Engineer: This site on a HutD family protein from Rhodococcus opacus mixes arginines, aromatic rings and exposed backbone across strands and loops. How does a nanobody satisfy charged, greasy and polar surfaces at once?

The target sequence: MTTVREARIVRHADRRITPWANGAGTTAEIAAGVASRWRFSVATLEAGSTFFSPFPGVDRILTVIGDHPVSLDFGGGPTLIPRLSPTAFAGERGPDCVAEGPTEAFNVMVHRTTTAASVIMWTTSRSQDTATGC

The starting nanobody: EVQLVESGGGTVQPGGSLRLSCEVSGTIFDDVTGGWDRQAPGKQRELVATITFLDYPEYADSVKGRFAISRDKDKNTVYLEMNNLKPEDTAVYYCDVEDTHLGIGPGTHSWGQGTQVTVSS

Here is the predicted structure of the unmutated complex.
């Protein structure tokens, strides 16, 4: 019997905003599992360069939800990540990231051996309402 | 400012056990990767164990199977359980936390002042 997992959801007005050490952006937590098995966050990025820190044992899905795309470089050259295109990668990677302009990215991080996630982009009229809980 | 208070070190005979504790304040504990480094006399500091903010642990080869790292979010504390201690485990152990703001951008490391572990033969 699978028990219901508890989550902590942060209302928009209550979100803590944590600036990055390099000054290239901020991160706000959206939701997290109580057992520390997953997290959702939104990064706000300035135009320009930054990078992702490696996280062993974590799978990531990055979705650009703001106005400008980003490029990720995993060591083989930059790859453009279009808006609204969920992009999965292993957390052990640590790609360089270049934002074409000011933008936002939705970030899903999960504990690889216990949790799986997917991101589905919803573009119908029923998704026009204001977000609740995130 | 990040503050780290280490405890639990001491002297133990080979085969003994100790638990190190690191109480973390001045940062958001749920967002940090915790860890332990050690430095033996005359040696370079080496990574012993880490635990991510999603509770994924990793260990140096020399301690796998003997040491266990864990976190307690209610107490803002990172633990290192050390079992089957050997004389070569003698070192100053440093708590090492990294705030990476959920994995985007460079992290900020903070280290404690260290706690001595001595395994006397």
């Amino acid at each position: 019997m699978t028990t219901v997992r508890e989550a902590r959801i942060v209302r928009h007005a209550d979100r803590r905003i944590t600036p990055w050490a390099n000054g290239a952006g901020t991160t706000a937590e959206i939701a997290a599992g109580v057992a520390s098995r997953w997290r959702f966050s939104v990064a706000t990025l300035e135009a320009g360069s930054t990078f992702f820190s490696p996280f062993p044992g974590v799978d990531r899905i990055l979705t650009v939800i703001g106005d400008h795309p980003v490029s990720l470089d995993f060591g083989g050259g930059p790859t453009l990540i279009p808006r609204l295109s969920p992009t999965a990668f292993a957390g052990e990677r640590g790609p360089d990231c270049v934002a074409e302009g000011p933008t936002e990215a939705f970030n899903v991080m999960v504990h690889r051996t216990t949790t799986a996630a997917s991101v589905i982009m919803w573009t119908t009229s029923r998704s026009q309402d204001t977000a609740t809980g995130c | 400012e990040v503050q780290l208070v280490e405890s639990g070190g001491g002297t133990v005979q080979p085969g003994g056990s100790l638990r190190l504790s690191c109480e973390v304040s001045g940062t958001i504990f749920d967002d940090v990767t915790g860890g332990w480094d050690r430095q033996a006399p005359g040696k370079q500091r080496e990574l012993v164990a880490t635990i991510t903010f999603l509770d994924y642990p990793e260990y140096a080869d020399s301690v796998k199977g003997r040491f266990a790292i864990s976190r307690d979010k209610d107490k803002n504390t990172v633990y290192l359980e050390m079992n089957n201690l050997k004389p070569e485990d003698t070192a100053v152990y440093y708590c090492d936390v990294e705030d990476t703001h959920l994995g985007i951008g460079p992290g900020t490391h903070s280290w404690g002042q260290g706690t001595q572990v001595t395994v006397s033969s």

Analyst: Every structure and binding effect here is predicted, not measured. Numbering is sequential along each chain, with no antibody scheme, and each step is compared with the parent sequence, the best design so far.

Engineer: What is the impact of Ile104 to Phe, in the binder's CDR3?

Analyst: Predicted binding strength increases. Ile104 packs against the target's Trp20 and Phe52. Phe keeps those partners and also reaches Ala43, Leu62 and Asn107, so the larger ring probably fills this aromatic pocket more completely. Phe104 joins the parent sequence.

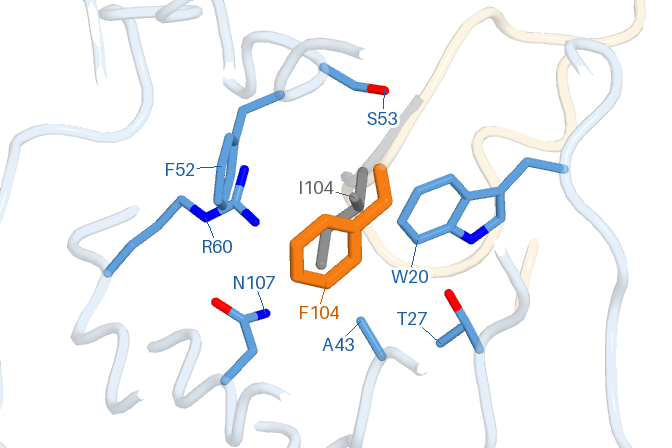
Ile104 to Phe near target Trp20, Ala43, Phe52 and Asn107, with the old side chain gray, the new one orange and target residues blue. Each close-up shows one of several predicted models, with close polar atoms joined by dashes; the text goes by what most predictions agree on, which may be fewer bonds.

Engineer: Which way does binding move with Asp31 to Leu, in CDR1?

Analyst: Sharply downward in the predictions. Asp31 forms salt bridges with the target's Arg16 and Arg39, despite the like charge of nearby Glu29. Leucine is similar in size but cannot pair with arginine, and the variant has no reliable modelled placement. Asp31 stays.

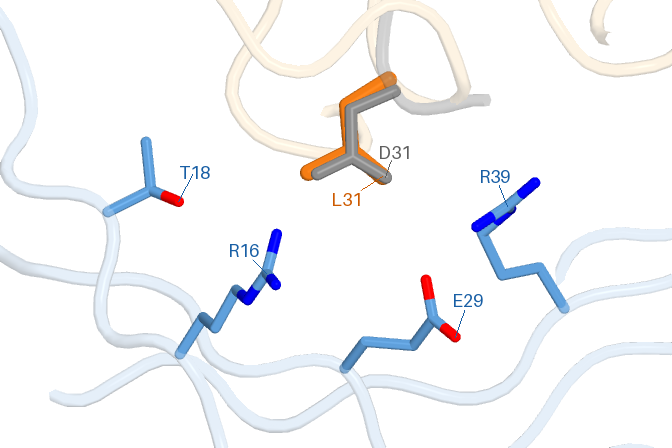
Asp31 to Leu near target Arg16, Glu29 and Arg39.

Engineer: Does Asp31 to Gly leave binding unchanged?

Analyst: No, predicted binding falls steeply, again without a dependable docked structure. Glycine cannot crowd anything, so the likely common cause is the missing carboxylate beside the target's arginines. The edit is dropped.

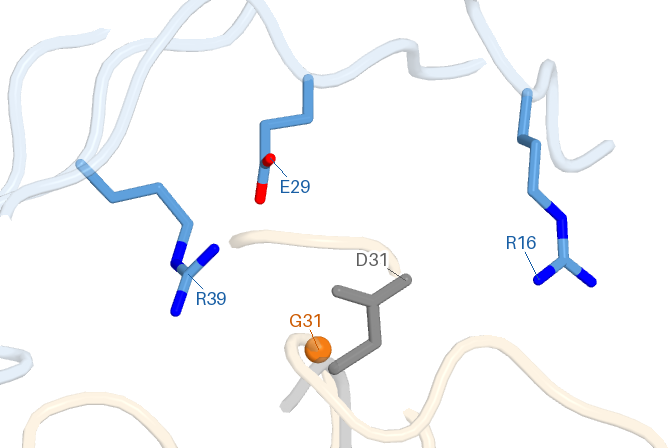
Asp31 to Gly near target Arg16, Glu29 and Arg39.

Engineer: How does Asp99 to Glu, in CDR3, affect binding strength?

Analyst: It is essentially unaffected in the model. Asp99 only grazes the target's Thr18, and the longer Glu finds no lasting partner. The binder's Thr100 loses its packing against target Ser53 at no evident cost. The parent sequence stands.

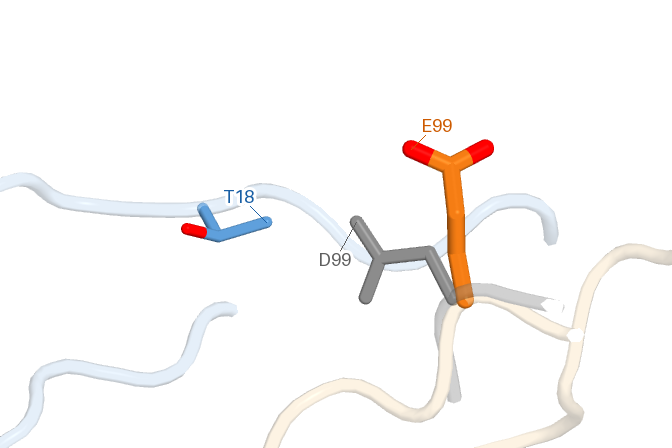
Asp99 to Glu near target Thr18.

Engineer: Which direction for Gly105 to Ser, further along CDR3?

Analyst: Downward: predicted binding deteriorates. Gly105 uses its backbone to hydrogen-bond with the target's Phe51 backbone and with Ser53. Such a close approach may leave little room for a hydroxyl-bearing side chain, though the variant's position is too uncertain to show this. Glycine stays.

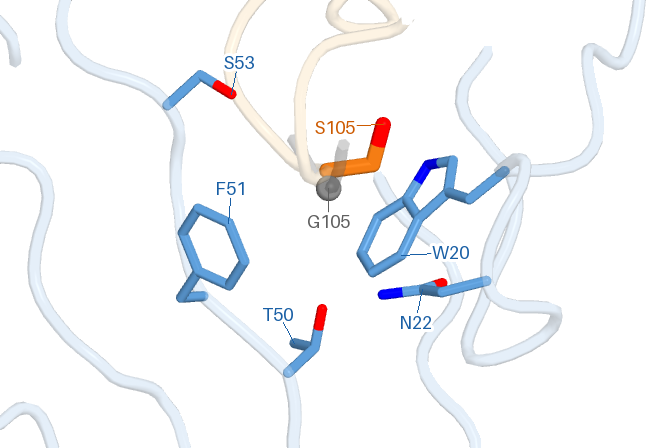
Gly105 to Ser near target Trp20, Phe51 and Ser53.

Engineer: Is binding unchanged by Leu102 to Phe, in the same loop?

Analyst: No, it is predicted to drop a long way. Leu102 lies against the target's Thr27, Glu29, Arg39 and Ser41, a polar stretch of strands. The Phe variant cannot be placed with confidence, and a rigid ring is plausibly too bulky there. It is discarded.

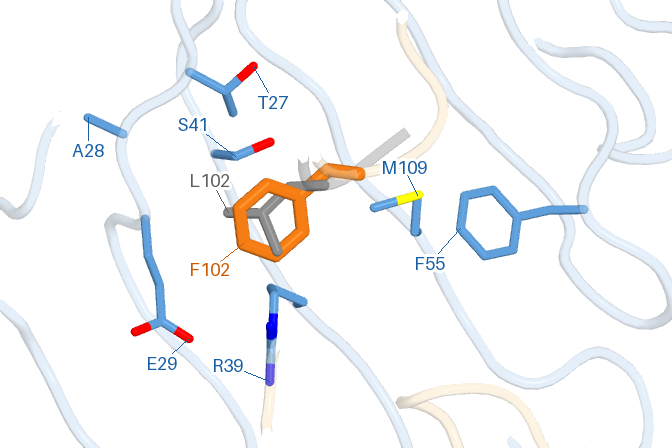
Leu102 to Phe near target Thr27, Glu29, Arg39 and Ser41.

Engineer: What is the impact of Phe104 to His together with Gly105 to Asn?

Analyst: Predicted binding strength decreases greatly, and no convincing complex emerges. Histidine puts a smaller, polar ring where Phe packs against the target's Trp20 and Phe52, while asparagine adds bulk where the backbone meets target Phe51. Either could be responsible, and neither is kept.

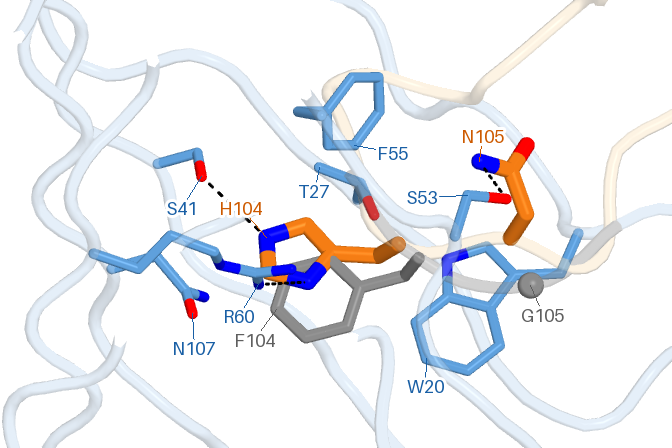
Phe104 to His and Gly105 to Asn near target Trp20, Ser53 and Asn107.

Engineer: Which way for Thr33 to Phe in CDR1, with Asp99 to Thr?

Analyst: Far downward, by prediction, with no trustworthy placement. The original residues only brush the target, Thr33 at Phe55 and Asp99 at Thr18, so those contacts do not explain the loss. Crowding or altered loop shape is possible. Both edits are dropped.

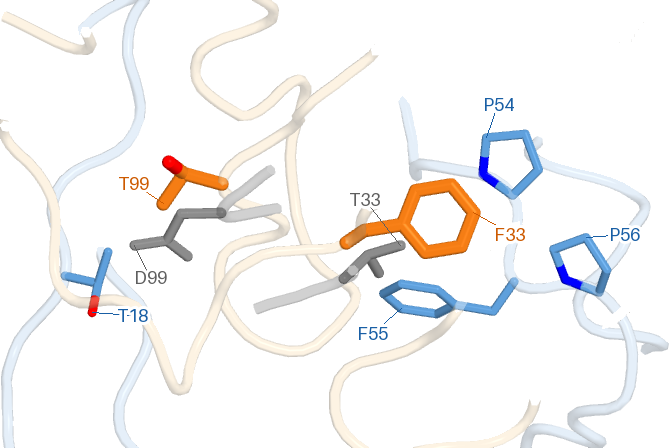
Thr33 to Phe and Asp99 to Thr near target Thr18 and Phe55.

Engineer: Do Thr52 to Asn and Asp55 to Glu, both in CDR2, leave binding unchanged?

Analyst: No, predicted binding goes up. Thr52 packs against the target's Phe55, whereas Asn hydrogen-bonds to the backbone of Pro56. Asp55 skims target Ala35, Ser36 and His111, while the longer Glu settles against Ser36. The binder's Phe104 loses touch with target Leu62. Both new side chains seem to suit these target loops, but the credit cannot be divided. Both enter the parent sequence.

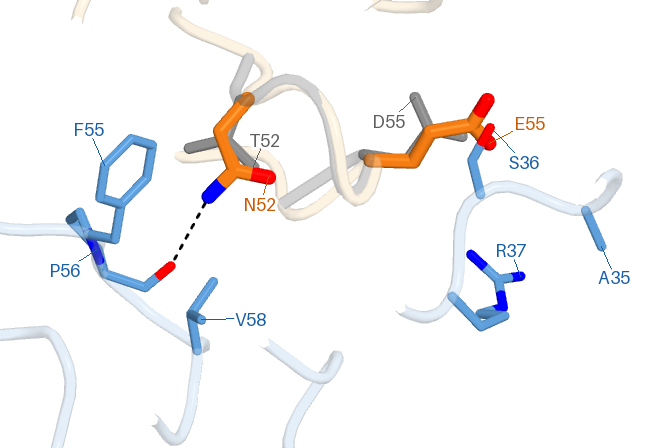
Thr52 to Asn and Asp55 to Glu near target Ser36, Arg37, Phe55 and Pro56.

Engineer: What do Asp31 to Tyr and Phe53 to His, in CDR1 and CDR2, do to binding strength?

Analyst: It decreases in the model. Tyr31 packs against the target's Thr18 and Glu29 but gives up the Arg39 salt bridge. Phe53 rests on target Arg39, Phe55 and Met109; His keeps Phe55 and hydrogen-bonds to Arg39 but loses Met109.

CDR3 gains hydrogen bonds to target Thr18 and Asn107, while the binder's Gly103 loses its backbone pairing with Ser53, and framework Lys73 lets go of Val34 and Ser36. The new contacts apparently do not repay the losses, so neither edit is kept.

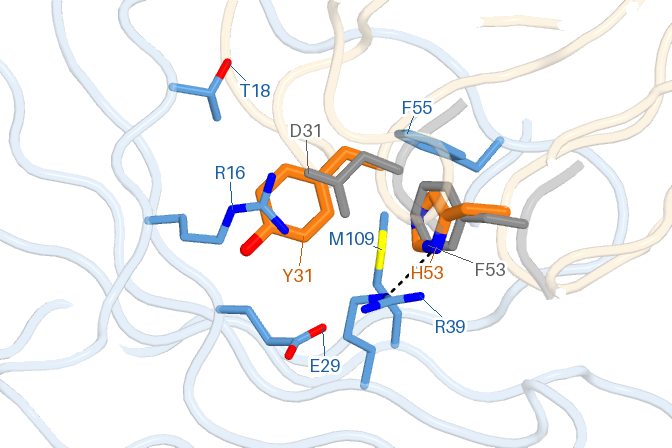
Asp31 to Tyr and Phe53 to His near target Glu29, Arg39, Phe55 and Met109.

Engineer: Which direction does Asn52 to Leu take binding?

Analyst: Steeply downward in the predictions, with no settled position on the target. Leucine cannot make the asparagine's hydrogen bond to the target's Pro56 backbone. Threonine manages without that bond, so leucine's greasy bulk probably matters too. Asn52 remains.

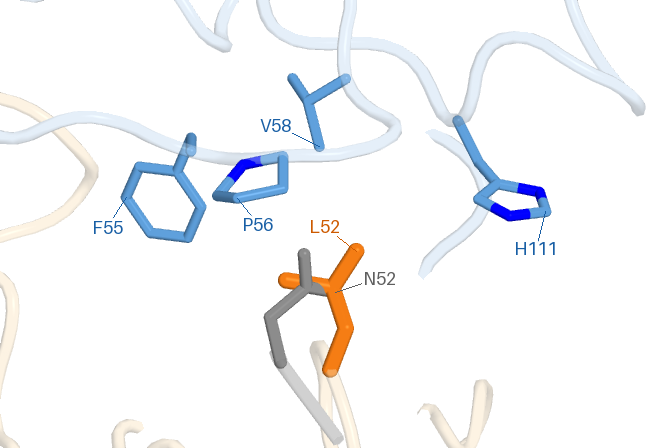
Asn52 to Leu near target Phe55, Pro56 and Val58.

Engineer: Is binding unchanged with Asp30 to Met in CDR1, plus Gly105 to Ala?

Analyst: Yes, predicted binding is about the same. Met30 loses the salt bridge to the target's Arg8 but keeps the backbone hydrogen bond to Arg39. Ala105 gives up the Phe51 backbone pairing, retains the bond to Ser53 and packs against Trp20.

Elsewhere the binder picks up contacts with target Asn107 and Leu62, and sheds those of Lys73 with target Ser36 and Pro106 with target Asn22. Gains and losses may cancel, but a methyl at binder position 105 appears tolerable in this pairing. The parent sequence stands.

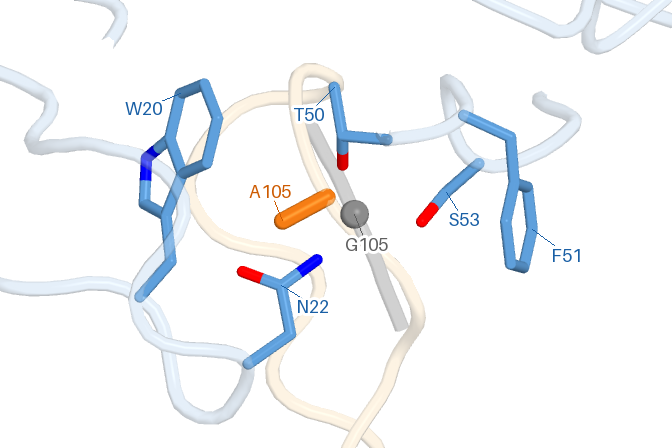
Gly105 to Ala near target Trp20, Phe51 and Ser53.

Engineer: What is the impact of His101 to Gly, in CDR3?

Analyst: Computed binding strength is roughly unaffected. The ring's packing against the target's Trp20 disappears, while the backbone hydrogen bond to Thr27 survives. That suggests the side chain contributes little. With no gain, His101 stays.

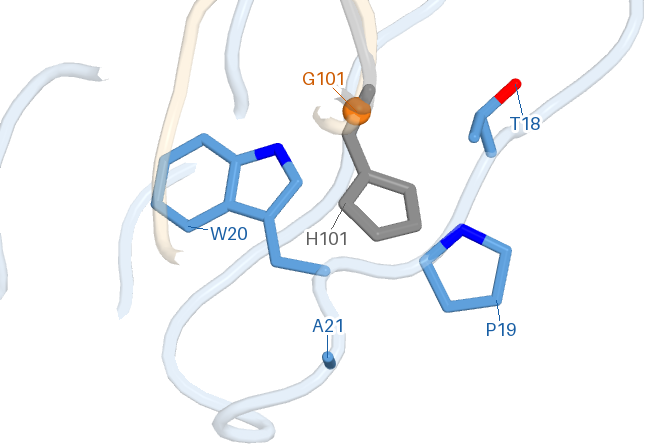
His101 to Gly near target Thr18, Pro19, Trp20 and Ala21.

Engineer: Which way for Phe53 to Gln with Thr100 to His, in CDR3?

Analyst: Predicted binding deteriorates badly, and the docking is unreliable. Both original residues pack against the target's Phe55, with Phe53 also covering Arg39 and Met109, and Thr100 touching Ser53. A flexible amide and a larger polar ring may fit this patch poorly, though their effects cannot be separated. Neither goes forward.

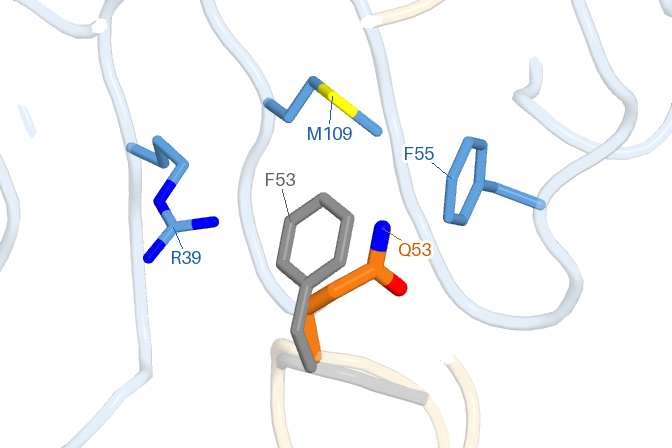
Phe53 to Gln near target Arg39, Phe55 and Met109, with the variant laid onto the earlier design's pose.

Engineer: Does Ile28 to Asp, in CDR1, leave binding unchanged?

Analyst: No, predicted binding goes down. Ile28 packs against the target's Arg16. Asp keeps that contact and adds a salt bridge, while the binder's Thr100 loses target Ser53. The contacts offer no clear explanation; perhaps stripping water from another carboxylate near the binder's Asp30 and Asp31 costs more than the bridge returns. The edit is dropped.

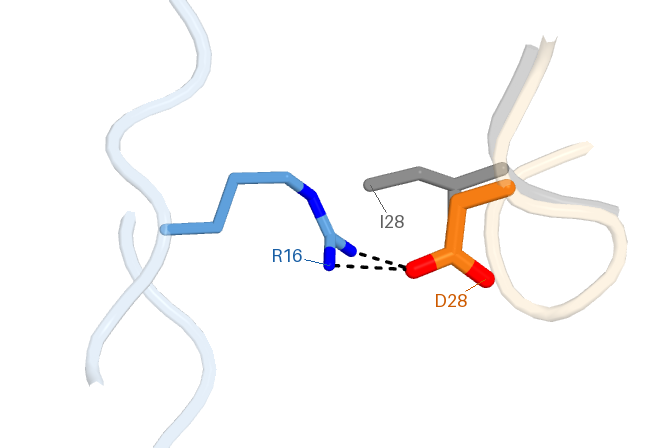
Ile28 to Asp near target Arg16.

Engineer: How do Ile28 to Phe and Leu102 to Gly together affect binding strength?

Analyst: It increases in the model. Phe28 still packs against the target's Arg16, now offering a ring, which often suits arginine's flat charged group. Gly102 gives up leucine's packing and takes over from the binder's His101 the backbone hydrogen bond to target Thr27.

The binder's Gly103 and Phe104 gain backbone hydrogen bonds to target Ser53, and His101 meets target Ala21, though Thr100 leaves Ser53. Removing bulk may let CDR3 settle more snugly, but neither edit is tested alone. Both join the parent sequence.

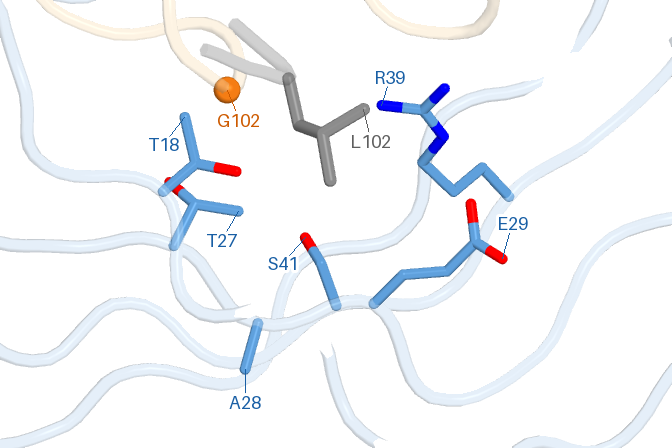
Leu102 to Gly near target Thr27, Glu29, Arg39 and Ser41.

Engineer: In which direction does Phe28 to Trp move binding?

Analyst: There is no clear predicted change. Trp keeps the packing against the target's Arg16 and extends to Glu29 and Arg39, but covering more of this charged surface apparently adds little. Phe28 stays.

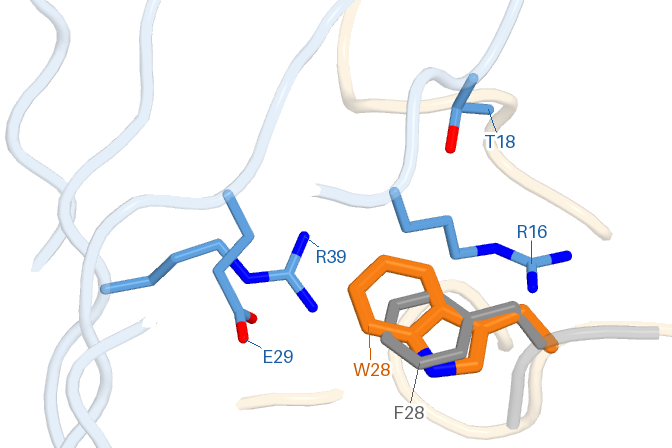
Phe28 to Trp near target Arg16, Glu29 and Arg39.

Engineer: Which design comes out best overall?

Analyst: The one carrying Ile28 to Phe, Thr52 to Asn, Asp55 to Glu, Leu102 to Gly and Ile104 to Phe. It is predicted to bind far better than the start, with a confidently modelled interface in which the binder's Glu55 also forms a salt bridge with target Arg37.

Its sequence: EVQLVESGGGTVQPGGSLRLSCEVSGTFFDDVTGGWDRQAPGKQRELVATINFLEYPEYADSVKGRFAISRDKDKNTVYLEMNNLKPEDTAVYYCDVEDTHGGFGPGTHSWGQGTQVTVSS

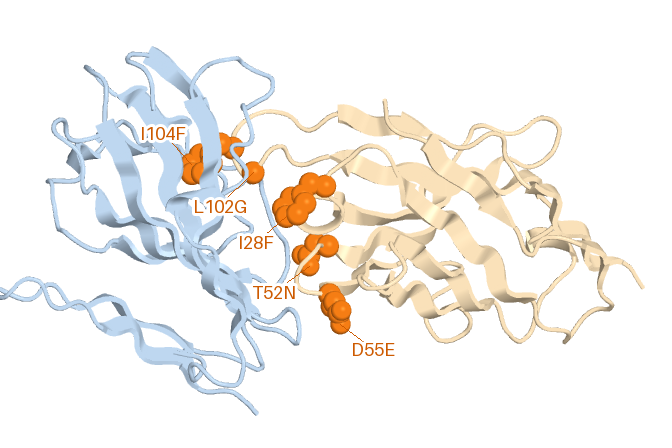
The whole final complex, with the target pale blue, the binder pale orange and side chains that differ from the start as orange spheres.

Engineer: So what does this target want from a binder?

Analyst: In CDR3, the predictions favor Phe104 in the pocket by target Trp20 and Phe52. They favor small residues around it, with glycines at 102, 103 and 105 bonding through their backbones to target Thr27, Ser53, Arg60 and Phe51. The side chain at binder position 101 looks dispensable.

In CDR1, they favor Asp31 paired with target Arg39, and an uncharged ring at 28 against Arg16. In CDR2, they favor Asn52 at the target's Pro56 backbone, Glu55 beside Ser36 and Arg37, and keeping Phe53 and Leu54 on the hydrophobic patch around Met109. The preferences at 28, 52, 55 and 102 rest partly on paired edits.

They disfavor removing the acid at binder position 31, adding one at 28, and placing Leu at 52, Phe at 102 or a polar side chain at 105. On this surface, an extra contact or salt bridge does not by itself mean better predicted binding.